# Side-chain changes in a nanobody directed at a DUF488 protein

The target is a bacterial DUF488 domain-containing protein.

Target sequence: MFMLRTKCILLPPTNSDGVRISVMSRHTLSDGITPDARISPDWSYDLWLKDLAPPDNLVGSFYRGKINFSQYNDLYLAHLRKDLCVIIIKEIARYALHKRVTFLCIELIPTLCHRTPLLYECWRYEPTLHLQNF

Starting nanobody, numbered sequentially along the chain: QVQLVESGGGLVQAGGSLRLSCAASGLTFSSYVMGWFRQAPGKEREFVAAISGKGLTIYADSVKGRFTISRDNSKNTQYLQMNSLKPEDTAVYYCAASRQGLSLRASDYDYWGQGTQVTVSS

Co-folded model of the target and the binder:
């Protein structure tokens, strides 16, 4: 079975998650400093791929209202197309042909989260992937 | 007192092969992402390969298809099989470990070995 999906990191792990990959910029409370006790490397995720997370300056620009969501999305896609991210995305997409993979971030609604563009970027390299965007 | 000890480096002719090993102690090995970096004189450390506890692998483009990273969690050891070696592969190779990140950046790795020299002659 081949499946690439997304999920909120705070929802309980299940066997159908496969390899659980956090793509959050930080595992902190909203202050960007205090560790979020609900997130632990012991049970929340198998891997933390910070290179696939939005850069801090991009996140900051969006929260301060300097850019809208459409601009945020375009800049995030440009980040994902840098050479280093392309290497990682292609490897994950190929791995997902044979093993289940779940991208994790904090938002409960995936269309308001960077995990959605990331999911479809993987599909762009491997169009035969079966996707689930939660 | 985490220790990472590399071995298997040496001198080899271009086109040859080497197998590097990194034995780890003082950590719960299966919980760590293991990586290899290399540094040629006068250059920054560059990413070579990494492997997660569950076996997800990532390679630098310059070594993909020639190098294979693997791990044996029962022996607390990771390996780098290097085939079709080129003079450009000449460097000190470092074993690295990260609790949390499968990352291409050296700054995301918490523990480092002392390095093993690989020299590829033409």
């Amino acid at each position: 079975m081949f499946m690439l999906r997304t999920k909120c990191i705070l929802l309980p792990p299940t066997n159908s998650d496969g390899v659980r990959i956090s793509v959050m910029s930080r595992h902190t409370l909203s202050d960007g400093i205090t560790p979020d006790a609900r997130i632990s490397p012991d049970w929340s995720y198998d891997l933390w791929l910070k290179d696939l997370a939005p850069p801090d300056n991009l996140v900051g620009s969006f929260y301060r209202g300097k850019i809208n969501f459409s601009q945020y999305n375009d800049l995030y896609l440009a980040h994902l197309r840098k050479d280093l991210c392309v290497i990682i995305i292609k490897e994950i997409a190929r791995y997902a042909l044979h093993k289940r993979v779940t991208f994790l971030c904090i938002e409960l609604i995936p269309t308001l989260c960077h995990r959605t563009p990331l999911l479809y970027e993987c599909w762009r390299y491997e169009p035969t992937l079966h996707l689930q965007n939660f | 007192q985490v220790q990472l000890v590399e071995s298997g480096g040496g001198l080899v002719q271009a086109g040859g092969s080497l197998r590097l090993s990194c034995a780890a102690s003082g950590l719960t090995f299966s919980s760590y992402v293991m990586g290899w970096f290399r540094q040629a004189p006068g250059k920054e450390r560059e990413f070579v390969a990494a492997i997660s506890g569950k076996g997800l692998t990532i390679y630098a483009d310059s070594v993909k298809g020639r190098f294979t990273i693997s791990r044996d969690n029962s022996k607390n050891t990771q390996y780098l099989q290097m085939n079709s070696l080129k003079p450009e592969d000449t460097a000190v190779y470092y074993c690295a470990a990260s609790r949390q990140g499968l990352s291409l950046r050296a700054s995301d790795y918490d523990y480092w070995g002392q390095g093993t020299q690989v020299t590829v002659s033409s």

All structures and effects on binding described here are computed predictions, not measurements.

## The CDR2 hydrophobic contacts and the middle of CDR3

The first variant combines the binder changes p.Leu56Gln and p.Gly101Arg. In the starting design, which serves as the template, Leu56 in CDR2 lies against target Leu47 and Tyr95, and Gly101 in CDR3 grazes target Trp48. The pair is predicted to be damaging. No reliable binding pose emerges, so lost hydrophobic contact at 56 cannot be separated from added bulk and charge at 101.

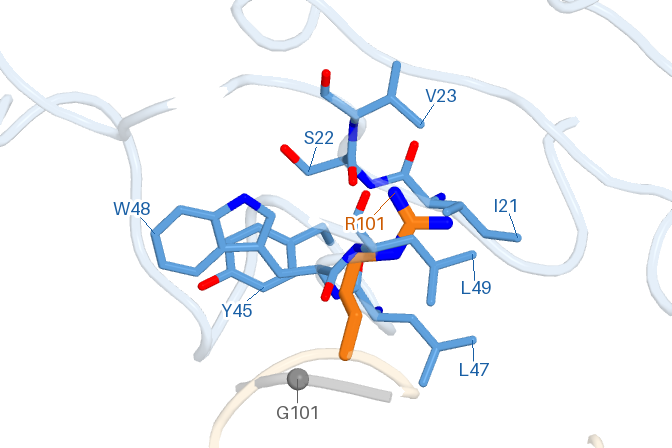
Change p.Gly101Arg is overlaid on the template's pose near target Leu47, Trp48 and Leu49, with the old residue gray, the new one orange and the target blue. The close-ups each come from a single predicted structure, whose polar contacts are dashed; the text follows the consensus of the predictions, so the two can differ.

Next, p.Leu56Met replaces the same leucine, while p.Tyr59Phe alters a residue that only brushes target Ile87. These changes are predicted to be tolerated, without displacing the template. Met56 meets target Ile21, Ile92 and Tyr95, Phe59 makes no stable contact, and a few contacts elsewhere lapse. Methionine probably preserves the nonpolar character this patch needs.

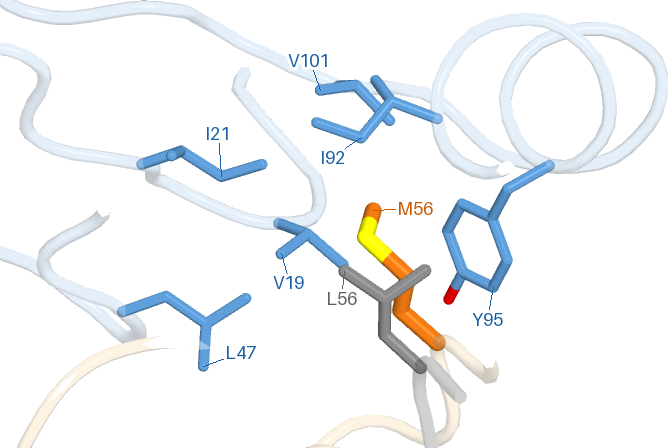
Change p.Leu56Met is shown with target Ile21, Leu47, Ile92 and Tyr95.

The change p.Ile58Val shortens a CDR2 side chain resting on Ile88 and Glu91 of a target helix. Its predicted effect is neutral, and the template keeps isoleucine. Val58 retains only the Glu91 contact, suggesting that reaching Ile88 is not essential.

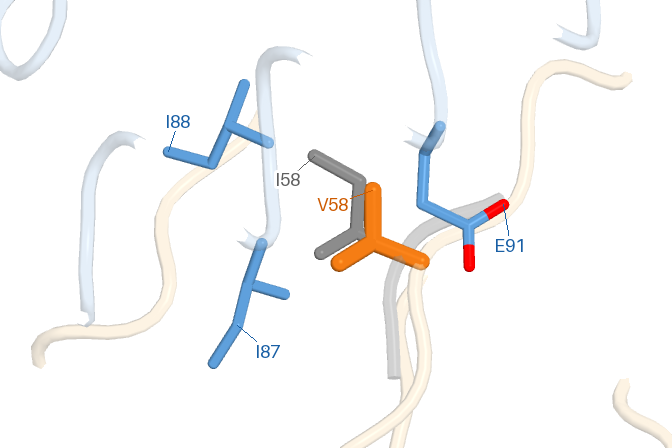
Target Ile87, Ile88 and Glu91 are drawn around p.Ile58Val.

In CDR3, p.Leu102Phe enlarges a residue seated on target Leu47 and Leu49. The variant is predicted to be tolerated and is not carried forward. Phe102 touches both leucines and forms a backbone hydrogen bond with target Trp48, while binder Ser103 gains a hydrogen bond to target Asp51. The ring appears to fit without adding any benefit.

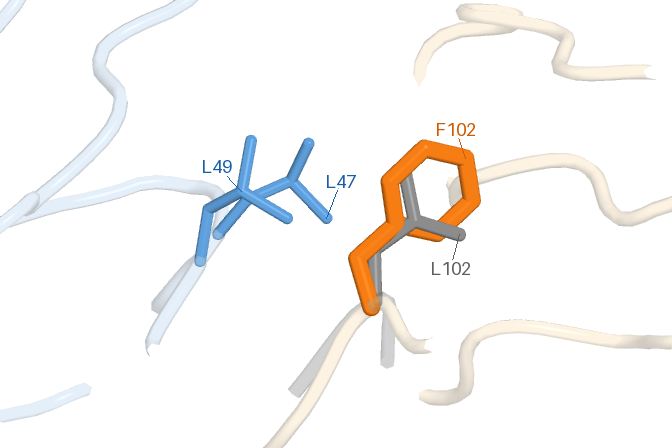
Change p.Leu102Phe appears beside target Leu47 and Leu49.

With p.Gly101Thr, a side chain is added where glycine makes only faint contact with target Trp48. This is predicted to be strongly advantageous, and the variant becomes the template. Thr101 itself only skims target Trp48 and Lys50, but binder Gln100 gains hydrogen bonds to the backbone of target Pro41 and Tyr45. A β-branched residue may restrain the flexible loop in a shape that positions its neighbor.

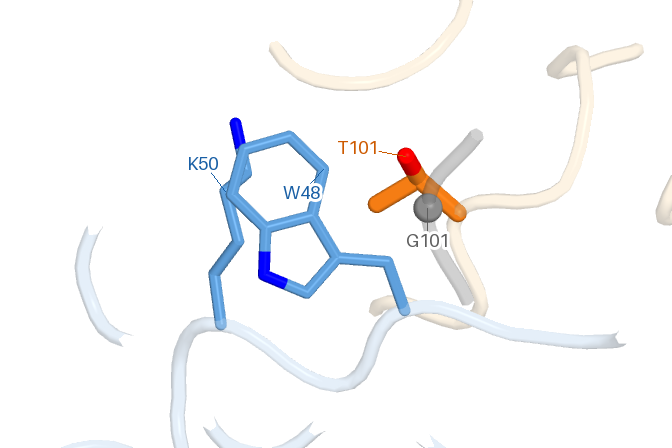
Change p.Gly101Thr is shown with target Trp48 and Lys50.

On this template, p.Leu102Tyr replaces a leucine that contacts target Leu47 and Leu49 and shares a backbone hydrogen bond with target Trp48. It is predicted to be severely damaging and is discarded. Tyr102 keeps all these contacts, so they do not explain the result. A hydroxyl may be costly in this nonpolar site, although the comparison with phenylalanine spans different templates.

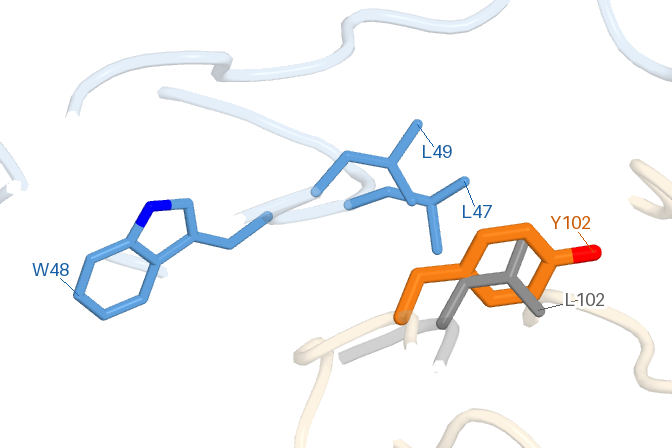
Target Leu47, Trp48 and Leu49 are drawn with p.Leu102Tyr.

Back in CDR2, p.Leu56His alters a leucine that now rests on target Ile92 and Tyr95. The prediction is again strongly damaging, and leucine stays. The complex cannot be modelled with confidence, but a polar ring plausibly suits this patch less well than leucine or methionine.

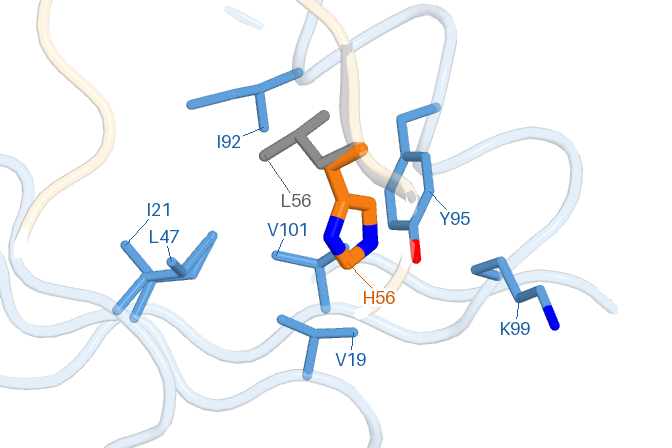
Change p.Leu56His is overlaid on the template's pose near target Leu47, Ile92 and Tyr95.

The change p.Ile58Asn puts an amide where isoleucine meets target Ile88 and Glu91. It is predicted to be damaging and is not kept. Asn58 touches only Ile88, and the salt bridge from binder Lys54 to target Asp46 disappears amid other shifts. Given that valine is tolerated, nonpolar character seems to matter more here than length.

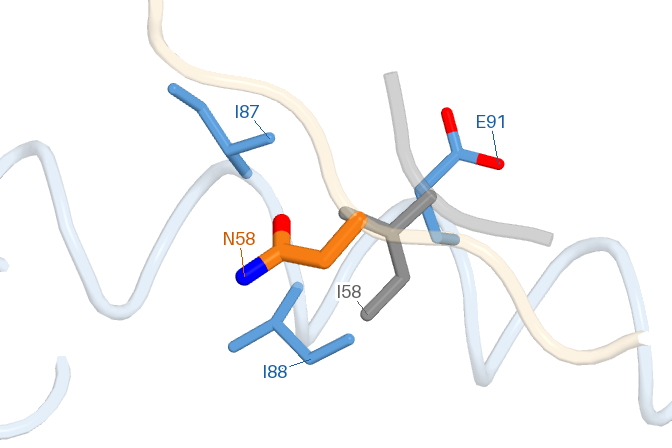
Change p.Ile58Asn appears with target Ile87, Ile88 and Glu91.

## Both loops along the target's Pro41–Asp51 stretch and Tyr95

One variant pairs p.Leu56Arg with p.Gln100Arg. Binder Leu56 contacts target Ile92 and Tyr95, while Gln100 hydrogen-bonds to the target backbone at Pro41, Tyr45 and Trp48. Together the changes are predicted to be highly damaging, and the template stands. No dependable pose is obtained. A charge on the hydrophobic patch at 56 could be responsible, but neither arginine is tested alone.

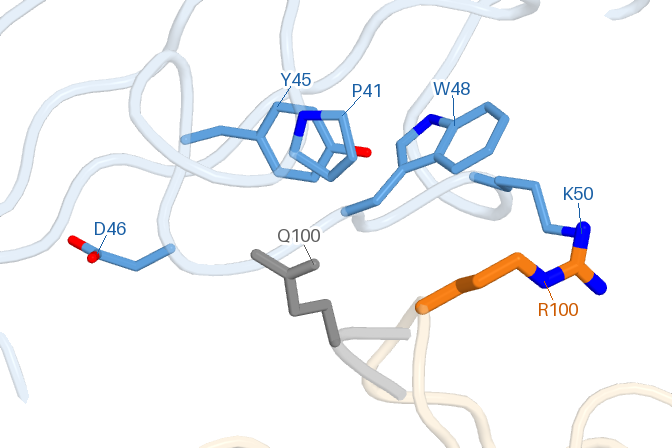
Change p.Gln100Arg is overlaid on the template's pose near target Pro41, Tyr45, Asp46 and Trp48.

The changes p.Leu102Ile and p.Ser103Asp affect the residue lying on target Leu47 and Leu49 and its neighbor, which lightly touches target Asp51. This combination is predicted to be severely damaging and is dropped. Ile102 keeps both leucine contacts but loses the backbone hydrogen bond to target Trp48, and Asp103 brings a negative charge close to Asp51. Either disturbed backbone pairing or charge repulsion could account for the loss.

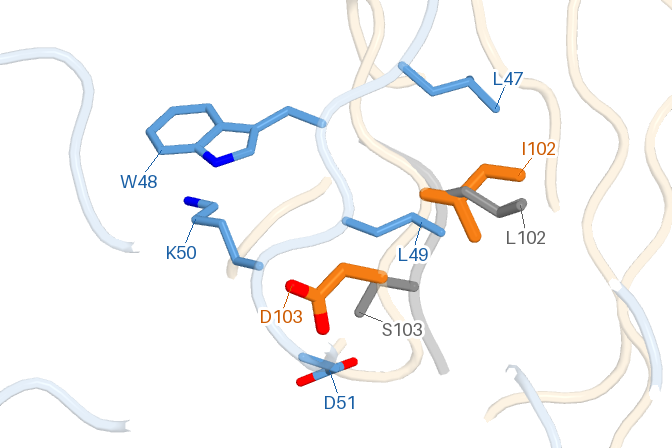
Changes p.Leu102Ile and p.Ser103Asp are shown along target Leu47 to Asp51.

In CDR2, p.Gly55Ser modifies a glycine in marginal contact with target Tyr95. The variant is predicted to be advantageous and takes over as the template. Ser55 remains just as peripheral, and binder Lys54 loses its salt bridge to target Asp46, so the contacts offer no explanation. An effect on loop shape is possible.

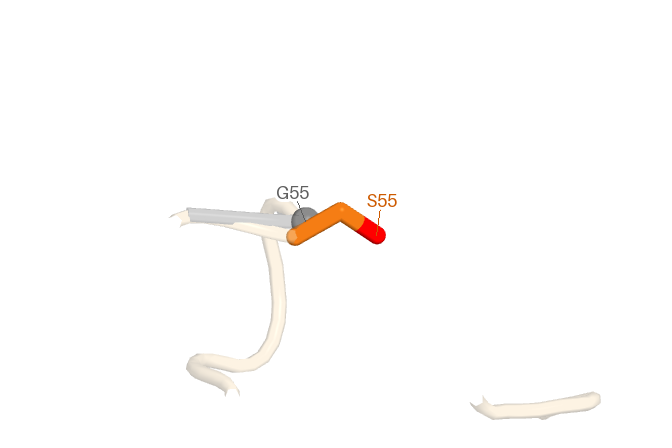
Change p.Gly55Ser is shown with no target residue close enough to draw.

The next variant carries p.Lys54Asn and p.Gln100Lys. Binder Lys54 touches target Val19 and makes a backbone hydrogen bond to target Tyr95, while Gln100 bonds to the target backbone at Pro41, Tyr45, Asp46 and Trp48. Predicted to be advantageous, both changes enter the template. Asn54 reproduces the old contacts, Lys100 keeps the bonds to Pro41, Tyr45 and Trp48 while lying against Asp46, and binder Leu104 gains a backbone hydrogen bond to target Asp51. Lysine's amino group may suit the backbone carbonyls of this acidic loop, though the gain cannot be assigned to either change.

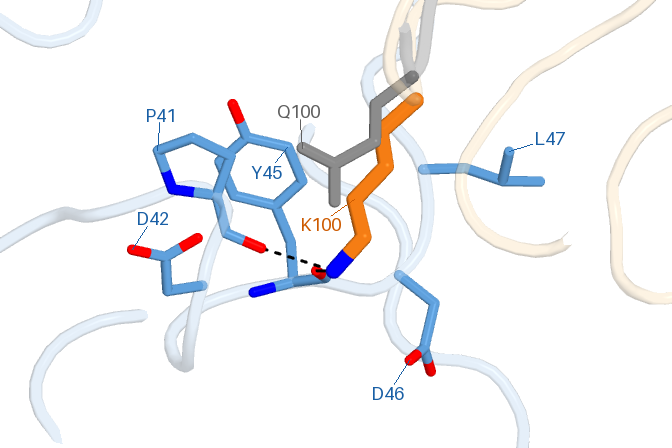
Change p.Gln100Lys appears with target Pro41, Asp42, Tyr45 and Asp46.

The change p.Asn54Arg revisits the position beside target Val19 and Tyr95. It is predicted to be tolerated, and the template retains asparagine. Arg54 keeps both contacts and adds a salt bridge to target Asp46, which apparently contributes little, perhaps because water competes for these charges.

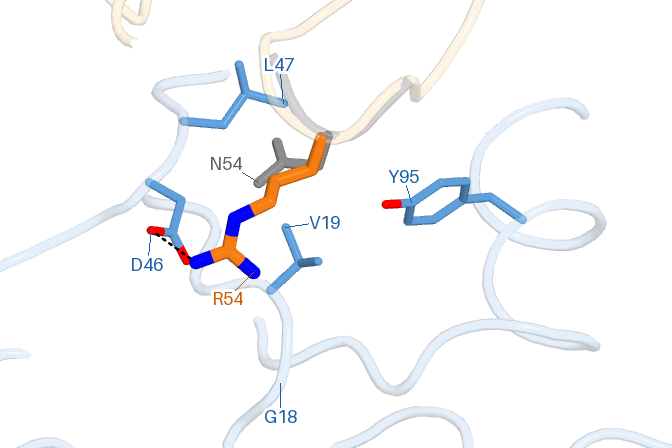
Target Val19, Asp46 and Tyr95 are drawn around p.Asn54Arg.

Another variant joins p.Leu56Val, at the contact with target Ile92 and Tyr95, to p.Asp108Gln, which removes a charge paired with target Lys50 but also close to target Asp51. The predicted outcome is neutral, and neither change is adopted. Val56 reaches only Tyr95, and Gln108 scarcely meets Lys50. Valine may supply enough nonpolar surface, while the attraction and repulsion lost at 108 may cancel.

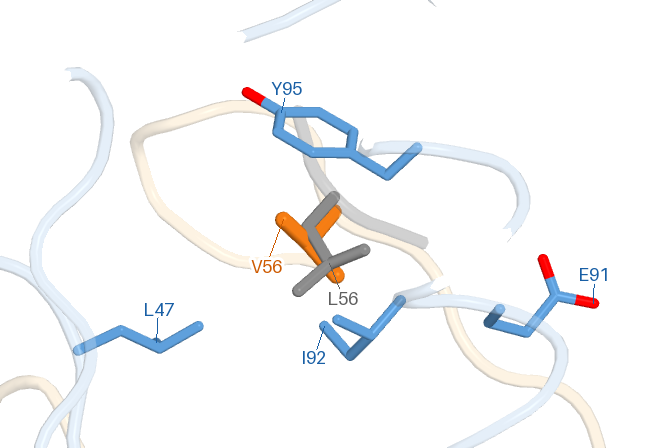
Change p.Leu56Val is shown with target Leu47, Glu91, Ile92 and Tyr95.

## CDR3 between the target's loop and helices

The change p.Leu104Pro replaces a leucine that nestles against target Leu84, Ile87 and Ile88 and hydrogen-bonds through its backbone to target Asp51. It is predicted to be damaging, so leucine remains. Pro104 touches only Leu84, and binder Ser103 also loses its hydrogen bond to Asp51. Proline's short reach and lack of a backbone NH probably both contribute.

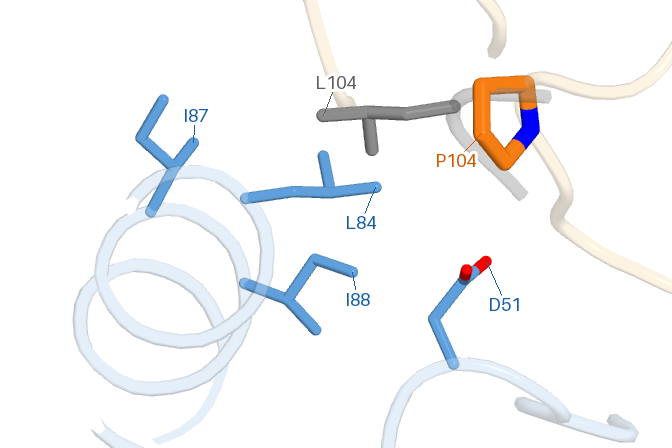
Change p.Leu104Pro appears with target Asp51, Leu84, Ile87 and Ile88.

With p.Lys100Tyr, a ring replaces the side chain that bonds to the backbone of target Pro41 and Tyr45. A damaging effect is predicted, and the template is unchanged. Tyr100 still touches Pro41 and keeps its backbone pairing with target Trp48, but the side-chain hydrogen bonds are gone, which is the likely cost.

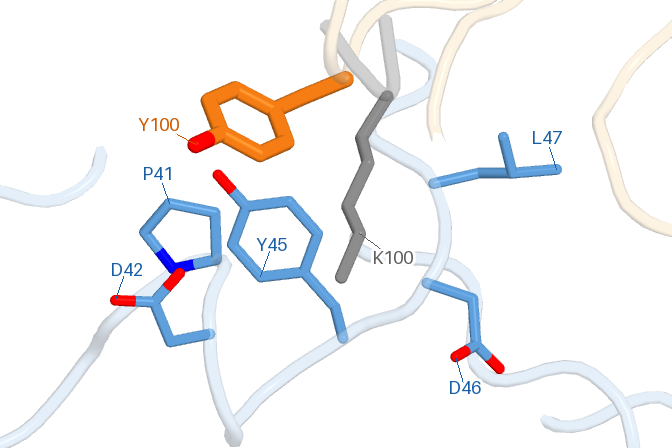
Target Pro41, Asp42, Tyr45 and Asp46 are drawn with p.Lys100Tyr.

The change p.Thr101Ile enlarges a residue in light contact with target Trp48 and Lys50. It is predicted to be tolerated, and threonine is kept. Ile101 sits more fully against both residues to no net benefit, consistent with β-branching mattering more than the hydroxyl or the contact area.

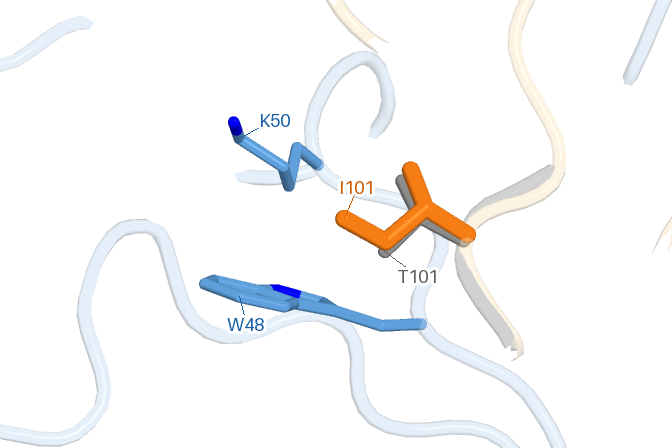
Change p.Thr101Ile is shown beside target Trp48 and Lys50.

At the same lightly touching position, p.Thr101Asp introduces a negative charge. The variant is predicted to be damaging and is set aside. Asp101 forms a salt bridge with target Lys50, but binder Ser103 and Leu104 lose their hydrogen bonds to target Asp51. Aspartate may support the loop's shape less well than threonine or isoleucine.

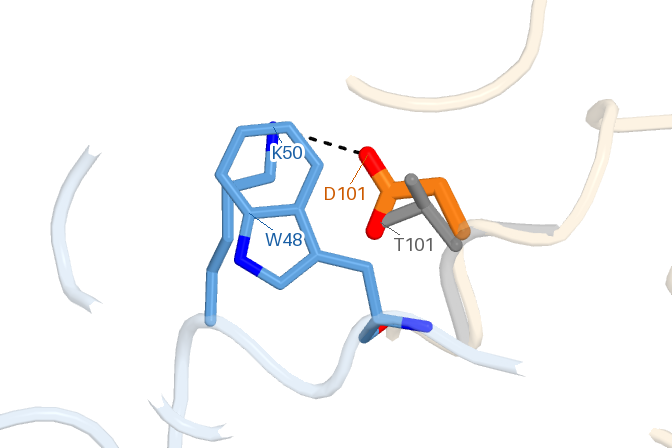
Change p.Thr101Asp is shown beside target Trp48 and Lys50.

## The interface as a whole

The best design carries p.Lys54Asn, p.Gly55Ser, p.Gln100Lys and p.Gly101Thr. Together these are predicted to be strongly advantageous relative to the start, and the interface is modelled with confidence.

Final nanobody: QVQLVESGGGLVQAGGSLRLSCAASGLTFSSYVMGWFRQAPGKEREFVAAISGNSLTIYADSVKGRFTISRDNSKNTQYLQMNSLKPEDTAVYYCAASRKTLSLRASDYDYWGQGTQVTVSS

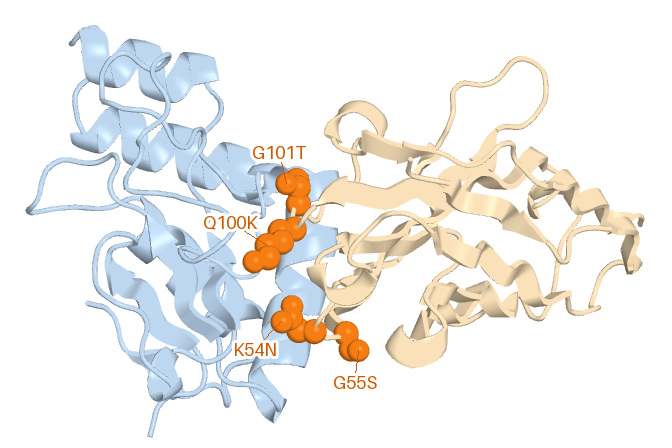
The final complex is shown with the target pale blue, the binder pale orange and the side chains that differ from the start as orange spheres.

The predictions favor a CDR3 that pairs with the backbone of target Trp48 through binder positions 100 and 102. Between them, position 101 does best with a β-branched residue, threonine or isoleucine. Position 100 suits a flexible hydrogen-bond donor, such as lysine or glutamine, that reaches the backbone of target Pro41 and Tyr45. Binder Ser103, Leu104 and Arg105 engage target Asp51. Salt bridges from binder Arg99 to target Asp42 and from binder Lys64 to target Glu91 persist, though their value is untested.

Nonpolar side chains are favored against the target's hydrophobic surface: leucine, methionine or valine at binder position 56, isoleucine or valine at 58, and leucine at 102 and 104, with phenylalanine tolerated at 102 in the starting design. Serine is preferred to glycine at 55.

The predictions argue against polar residues at 56 and 58, tyrosine at 100 or 102, aspartate at 101, proline at 104 and possibly an acidic residue at 103. Added salt bridges to target Asp46 or Lys50 bring no predicted gain, so backbone hydrogen bonds and nonpolar fit appear to be the features most worth preserving.